# A nanobody against a post-transcriptional regulator

The target, a post-transcriptional regulator from the Terrabacteria group, or possibly one domain of it: MDFEFSSKEELYQRVKPALRAKAMELKRLGYSHIKENDVWNYLIETKWCKAHDLMLSDIVNDILRANNEKIDMYLKEKLNGDRTQYFDKNLEIL

The starting binder, a 113-residue nanobody: QVQLQESGGGLVQPGGSLRLSCAASGTTYRIYAMGWYRQAPGKERELVASIIGESNTYYAESVEGRFTISRDNVKNTLYLQMNSLKPEDTAMYYCRDRLLGSWGQGTQVTVSS

Backbone model:
């Protein structure tokens, strides 16, 4: 019997504390509508796909230091635009 | 430890097409954050295309509209479809698992008349 691991699942478990901390920060600062998966999808789409290197320490720093107003603007554009949604499938583990 | 093996490179005339493959072996986990890089003689290795998950893709401006990155989850294989090839696309092309930092050995693409 073999466990089938996903790189997404391994990465998610390693960075989940940072995502939770960021979501708590967002909630404290009045961005309670921004959830963990929104932060994750924002960074994938706007930064991580185009980054030359993708290192764990950089991922953690990116999560913790993400600009809250830019995340909020990103979400507002997705709600008002004709853009295709990619979000929950890239973060969620079913 | 994942092992990445590229294939599909070769010599092609300008305007031609090639499809590169990158088979991931030595592991039971599904590839997630992958990229194609290239290095031309005398230049630094550059990111050409990347994919995270199923559909979040990026293309360098120089290849946008000509190259398509894709993946086959059953075969755990990454692809790069390269159309309308130009002499400036000549380079060694590398597959990379961006989470693990693993590199393939590379496959040469040469576009020449």
């Amino acid at each position: 019997m073999d466990f089938e691991f996903s790189s997404k699942e391994e990465l998610y478990q390693r960075v989940k504390p940072a995502l939770r901390a960021k979501a708590m920060e967002l909630k404290r600062l009045g961005y309670s509508h921004i959830k963990e998966n929104d932060v994750w999808n924002y960074l994938i789409e706007t930064k991580w796909c185009k980054a030359h290197d993708l290192m764990l320490s950089d991922i953690v720093n990116d999560i913790l230091r993400a600009n809250n107003e830019k995340i909020d603007m990103y979400l507002k554009e997705k709600l008002n635009g004709d853009r295709t949604q990619y979000f929950d499938k890239n973060l969620e583990i079913l | 430890q994942v092992q990445l093996q590229e294939s599909g490179g070769g010599l092609v005339q300008p305007g031609g097409s090639l499809r590169l493959s990158c088979a991931a072996s030595g592991t039971t986990y599904r590839i997630y954050a992958m990229g194609w890089y290239r290095q031309a003689p005398g230049k630094e290795r550059e990111l050409v295309a990347s994919i995270i998950g199923e559909s979040n893709t990026y293309y360098a401006e120089s290849v946008e509209g000509r190259f398509t990155i894709s993946r086959d989850n059953v075969k755990n294989t990454l692809y790069l479809q390269m159309n309308s090839l130009k002499p400036e696309d000549t380079a060694m092309y590398y597959c990379r698992d961006r989470l693990l930092g693993s590199w393939g050995q590379g496959t040469q693409v040469t576009v020449s008349s």

The site combines the target's N-terminal stretch, around Ser7, with a helix and loop running from Trp40 to Leu54. Numbering is sequential along each chain and follows no antibody scheme. All structures and binding changes here are computational predictions, not observations.

Each round makes swaps in the binder and is compared with the best design so far, initially the starting sequence.

## CDR1 and CDR2 near target Ser7 and Cys49

Following Y29F/G53S, the binder is predicted to bind much more weakly. Tyr29 in CDR1 rests against target Ser7, while Gly53 in CDR2 has no lasting contact. Losing a hydroxyl or glycine's backbone freedom could matter, but the variant cannot be placed reliably.

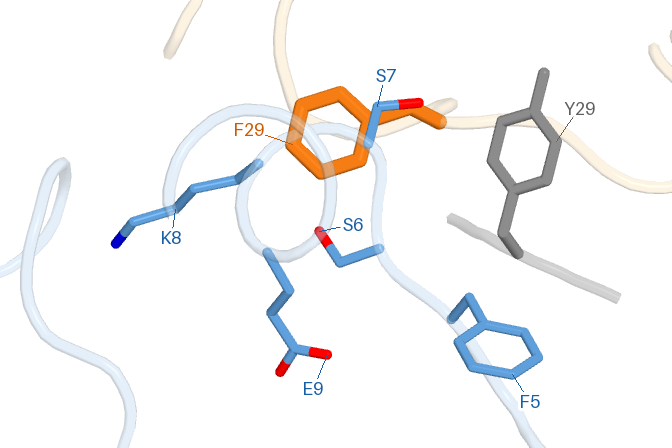
Y29F overlaid on the earlier pose near target Ser7, with the old side chain gray, the new one orange and target residues blue. These views use one predicted model apiece and draw its polar contacts as dashes; only those that persist from model to model count as bonds in the text.

Bearing Y32Q/L99D, the binder has far lower predicted affinity and no dependable pose. Tyr32 in CDR1 lies against target Ser7 and Lys8, and Leu99 in CDR3 against target Ser7 and Leu11. Polar replacements, one charged, probably suit this partly hydrophobic patch poorly.

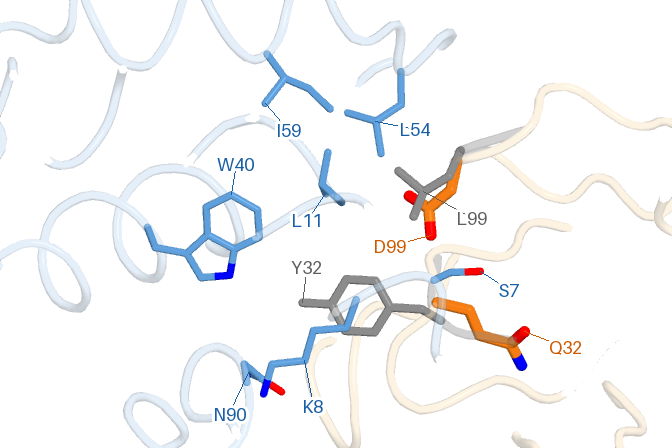
Y32Q/L99D overlaid on the earlier pose near target Ser7, Lys8 and Leu11.

Against the best design so far, Y29R/I52F is predicted to be worse. Arg29 gives up target Ser7 and only grazes Phe5. Phe52 keeps isoleucine's contacts with target Ile44, Trp48 and Cys49 and adds Leu54, while framework Leu47 moves from target Lys50 to His52. Extra hydrophobic contact does not guarantee a gain.

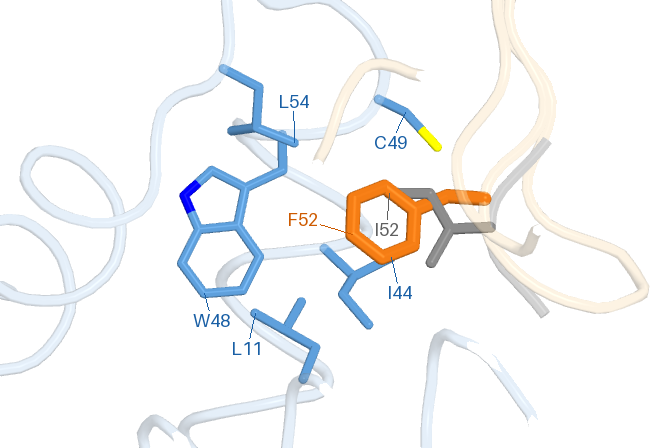
I52F beside target Ile44, Trp48, Cys49 and Leu54.

Following R30Q/S50A, modelled binding weakens. Arg30 in CDR1 shares a backbone hydrogen bond with target Ser7, whereas Gln30 merely brushes Ser6. Ser50 in CDR2 hydrogen-bonds to the backbone of target Cys49, which alanine's side chain cannot do. Either loss could contribute.

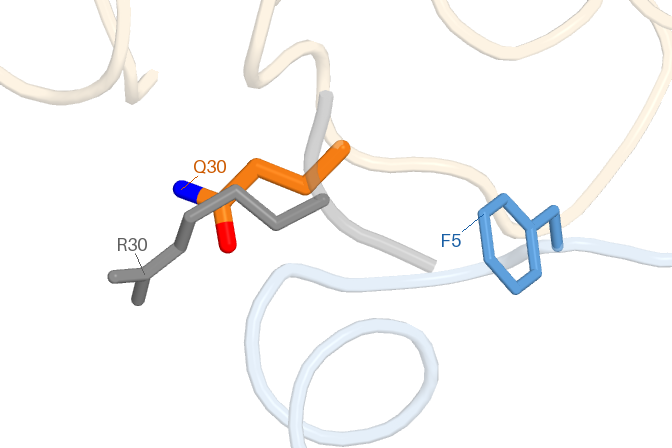
R30Q near target Phe5.

## CDR3 and the target's Trp48 to Leu54 stretch

Bearing Y29R/R98T, the binder is expected to bind much less strongly, and its placement is uncertain. Arg98 in CDR3 hydrogen-bonds to the backbone of target Trp48 and Ala51 and leans on Leu54. Threonine is probably too short to do this, though the swap at 29 also removes the ring beside target Ser7.

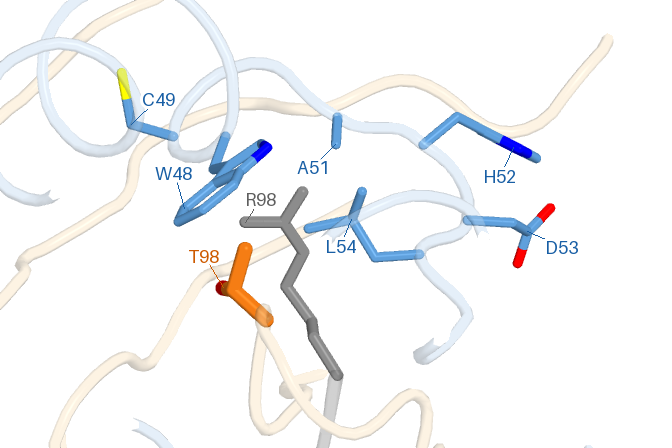
R98T near target Trp48, Ala51 and Leu54.

Compared with the best design so far, N56V/R98Y is computed to be far worse, with no settled pose. Asn56 in CDR2 touches target Ile44, a seemingly reasonable neighbour for valine. Tyrosine at 98 offers bulk but cannot copy arginine's spread of hydrogen-bond donors, the likelier difficulty.

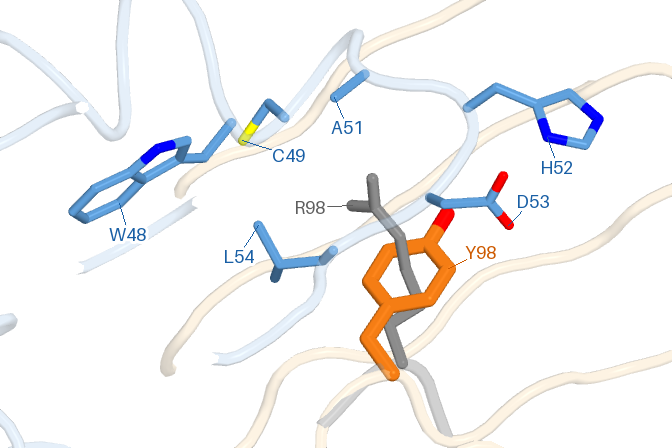
R98Y overlaid on the earlier pose near target Trp48, Ala51 and Leu54.

## The CDR1 tyrosines and neighbouring loops

Following Y32F/Y58N, predicted affinity falls. Phenylalanine retains the ring that meets target Ser7 and Lys8, while asparagine removes the CDR2 ring lying on target Cys49 and Lys50. With the pose uncertain, the effects cannot be separated.

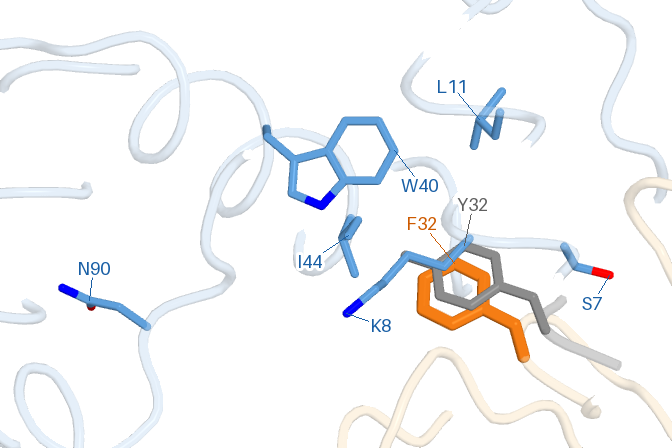
Y32F near target Ser7, Lys8, Leu11 and Trp40.

Bearing Y32F/S55N, the binder is again predicted to bind less strongly. Phe32 keeps target Ser7 and Lys8 and adds Leu11, while CDR2 position 55 has no lasting contact before or after. Binder Arg30 and Leu47 also gain target Ser6 and His52, respectively. These contacts do not explain the decline, though the missing tyrosine hydroxyl might.

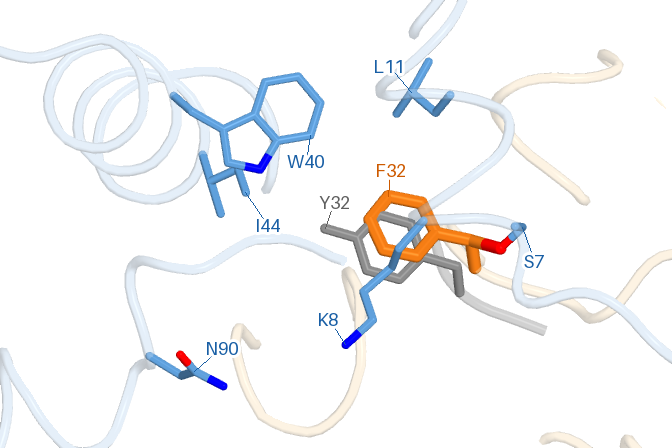
Y32F beside target Ser7, Lys8 and Leu11.

Relative to the best design so far, Y29W/I52T is modelled as far worse and cannot be positioned reliably. Tryptophan enlarges the ring beside target Ser7. Threonine puts a smaller, polar group where Ile52 meets target Ile44, Trp48 and Cys49, plausibly a poor match for that oily surface.

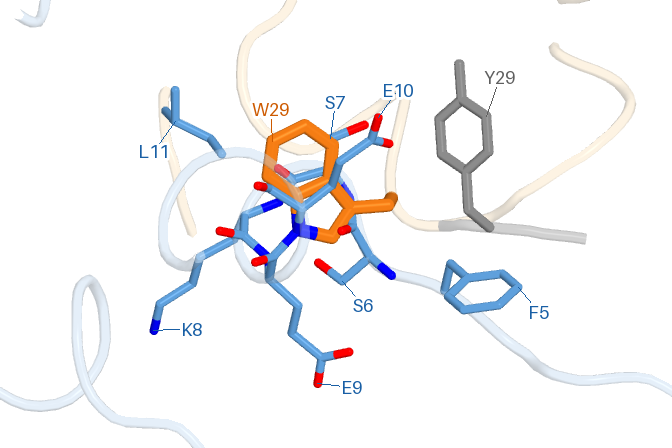
Y29W overlaid on the earlier pose near target Ser6, Ser7 and Glu10.

Following Y29R/L100S, the binder is predicted to bind more strongly, and this becomes the best design so far. The pose shifts. Arg29 keeps target Ser7, adds Ser6 and hydrogen-bonds to the Ser6 backbone. In CDR3, Ser100 skims target Glu4 and Phe5, where leucine had no steady contact. Binder Leu99 trades its contact with target Leu11 for a backbone hydrogen bond to Phe5.

Y29R also appears in two variants predicted to be weaker, so its value may depend on the accompanying swap.

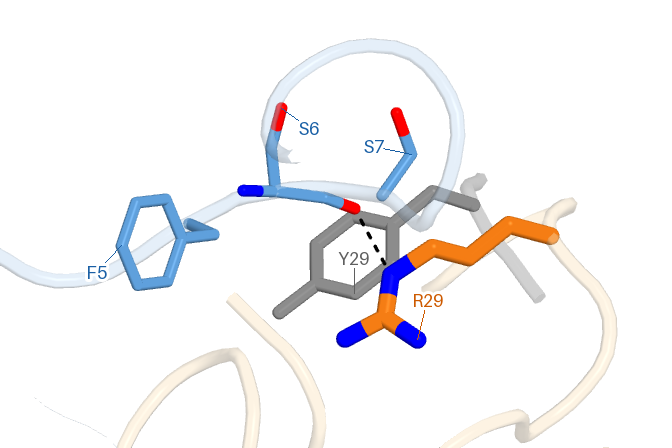
Y29R beside target Phe5, Ser6 and Ser7.

## CDR2 between target Lys89 and Cys49

Bearing E54H/S55I, the binder gains predicted affinity, and both swaps are carried forward. Ile55 packs against target Lys89, which serine only grazed, perhaps using lysine's hydrocarbon stem. Glu54 lightly touches target Glu92 and His54 has no steady contact, so a repulsion between acids may be relieved.

Elsewhere, binder Tyr32 gains a backbone hydrogen bond to target Ser6 and packing with Ser7 and Leu11. Binder Arg29 loses its contacts with target Ser6, and Leu99 its bond to target Phe5. The credit cannot be assigned to one swap.

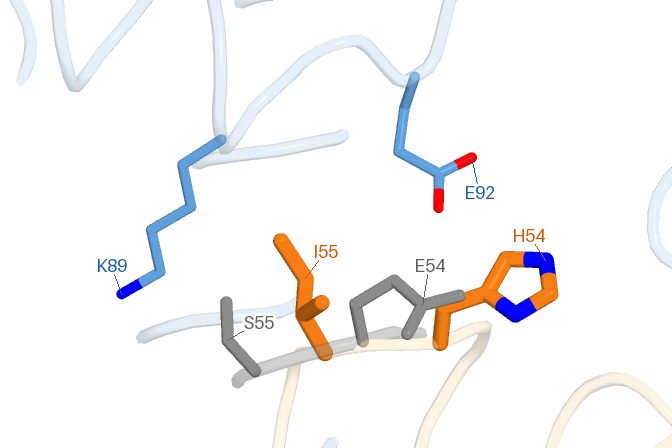
E54H/S55I near target Lys89 and Glu92.

Against this new best design so far, S50G/N56S is predicted to be far worse, with no trustworthy pose. Glycine removes the hydroxyl available to the backbone of target Cys49, and serine shortens the side chain touching target Ile44. Together they may leave CDR2 poorly supported.

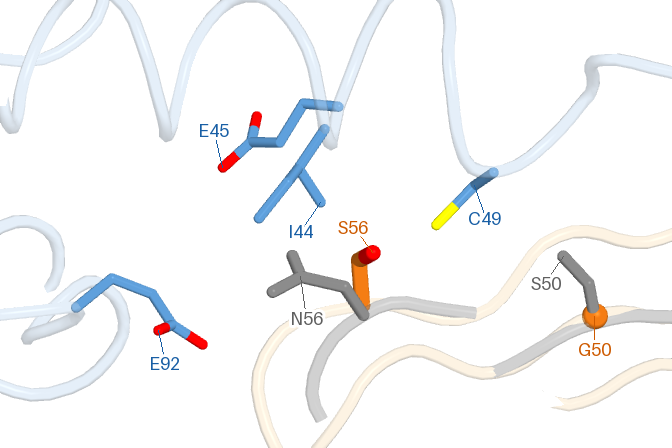
S50G/N56S overlaid on the earlier pose near target Ile44 and Cys49.

## The central contacts of CDR1 and CDR3

Following Y32M/D97G, computed binding is much weaker and the pose unresolved. Tyr32 now packs with target Ser7, Lys8, Leu11, Trp40 and Glu92, hydrogen-bonding to the last two. Methionine has neither ring nor hydroxyl. Glycine also removes the CDR3 Asp97 side chain, which hydrogen-bonds to target Ser6.

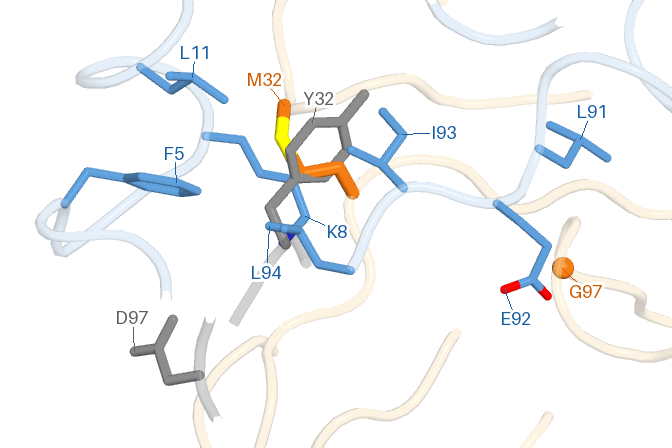
Y32M/D97G near target Phe5, Lys8, Leu11 and Glu92.

Bearing I55A/R98G, the binder is expected to bind far less strongly and has no reliable placement. Alanine cuts back the side chain against target Lys89. Glycine removes arginine's reach to target Trp48, Ala51 and Leu54, so separate parts of the interface probably suffer together.

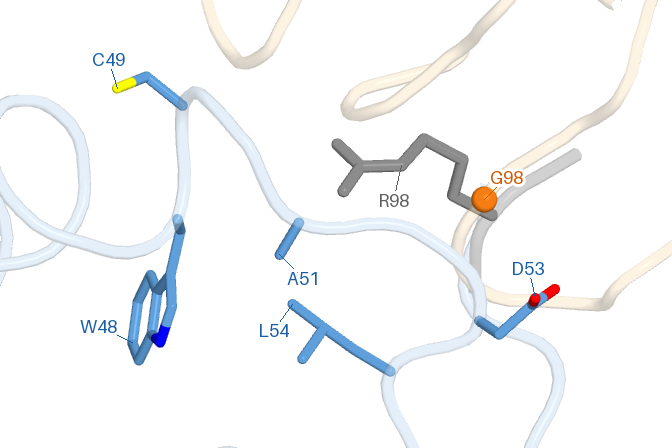
R98G near target Trp48, Ala51 and Leu54.

Next to the best design so far, Y32F/A33L is predicted to be far worse, with an uncertain pose. Phenylalanine lacks the hydroxyl suited to bonding with target Trp40 and Glu92. Ala33 in CDR1 just reaches target Ser6 and Leu54, and leucine may crowd that space.

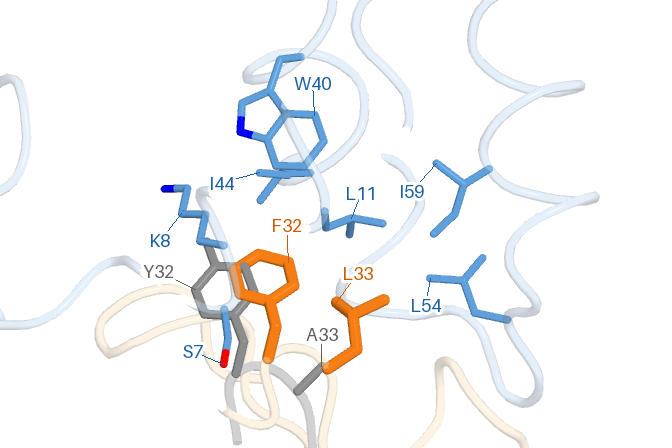
Y32F/A33L near target Leu11, Trp40 and Leu54.

Following S50F/R98D, modelled affinity drops sharply and no clear pose emerges. Phenylalanine puts a bulky ring where serine bonds to the backbone of target Cys49. Aspartate reverses the charge at 98 and would likely be repelled by the backbone carbonyls of target Trp48 and Ala51.

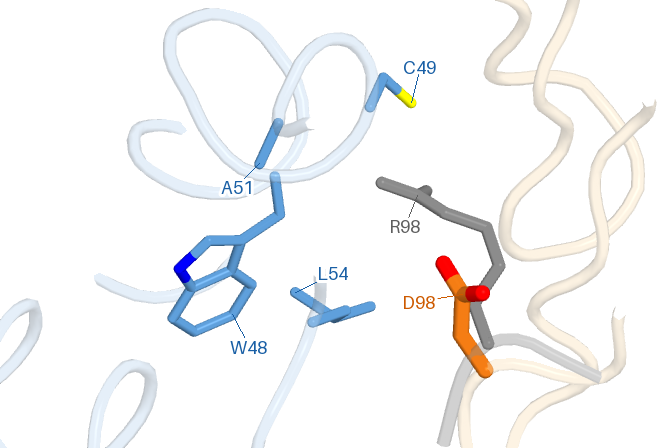
S50F/R98D, showing position 98 overlaid on the earlier pose near target Trp48, Ala51 and Leu54.

Bearing R30Q/Y32Q, the binder is predicted to bind much less strongly and again cannot be placed with confidence. Arg30 now only brushes target Ser6 and Ser7, making the loss of Tyr32 the likelier cause. Glutamine can hydrogen-bond but lacks the broad ring that meets target Leu11 and Trp40.

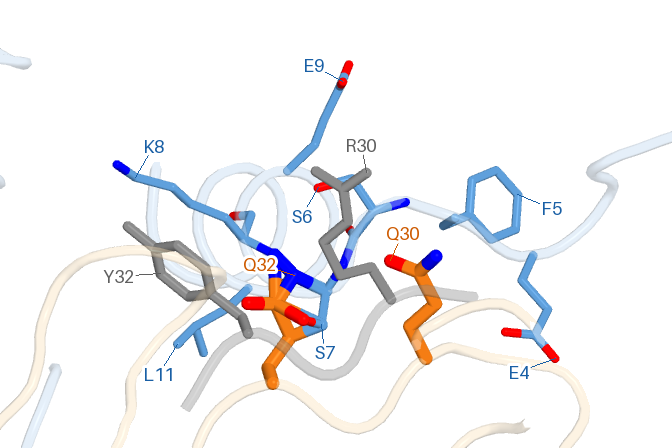
R30Q/Y32Q near target Ser6, Ser7, Lys8 and Leu11.

## The whole interface

The best design overall carries Y29R/E54H/S55I/L100S. It is predicted to bind far more strongly than the start, with moderate confidence in its modelled interface.

Its sequence: QVQLQESGGGLVQPGGSLRLSCAASGTTRRIYAMGWYRQAPGKERELVASIIGHINTYYAESVEGRFTISRDNVKNTLYLQMNSLKPEDTAMYYCRDRLSGSWGQGTQVTVSS

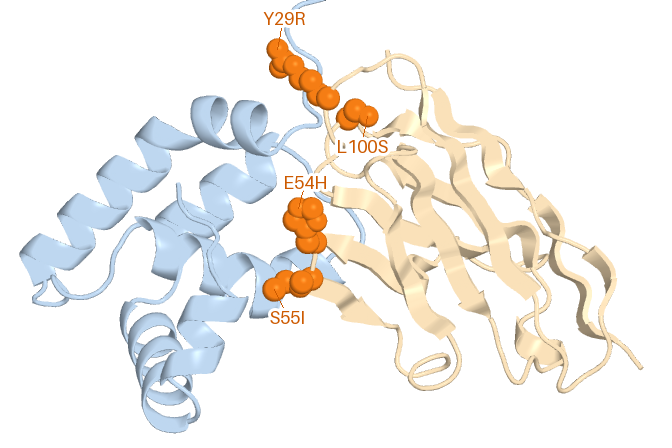
The final complex, with the target pale blue, the binder pale orange and side chains that differ from the start as orange spheres.

Because every round pairs swaps, preferences at single positions remain inferences. Along the target's N-terminal stretch, the predictions favor a ring with a hydroxyl at binder position 32, reaching target Leu11, Trp40 and Glu92. Binder Asp97 bonds to target Ser6, and Leu99 covers target Phe5, Leu11 and Leu54. In the final pose, binder Arg29 forms a salt bridge with target Glu10, and the small Ser100 pairs its backbone with target Phe5.

Around the target's Ile44 to Leu54 stretch, the predictions favor donors for exposed backbone: long, positive Arg98 and small, polar Ser50. Binder Ile52, Asn56 and Tyr58 supply packing, and a hydrophobic side chain at 55 appears to suit target Lys89. Binder Tyr37 and Arg45 at target His52, and Arg96 at target Asp53, also contribute contacts but are untested.

The predictions argue against replacing binder Tyr32, Ser50 or Arg98, since every variant doing so fares worse. They also suggest avoiding charge at 99, polarity at 52 and bulk at 33.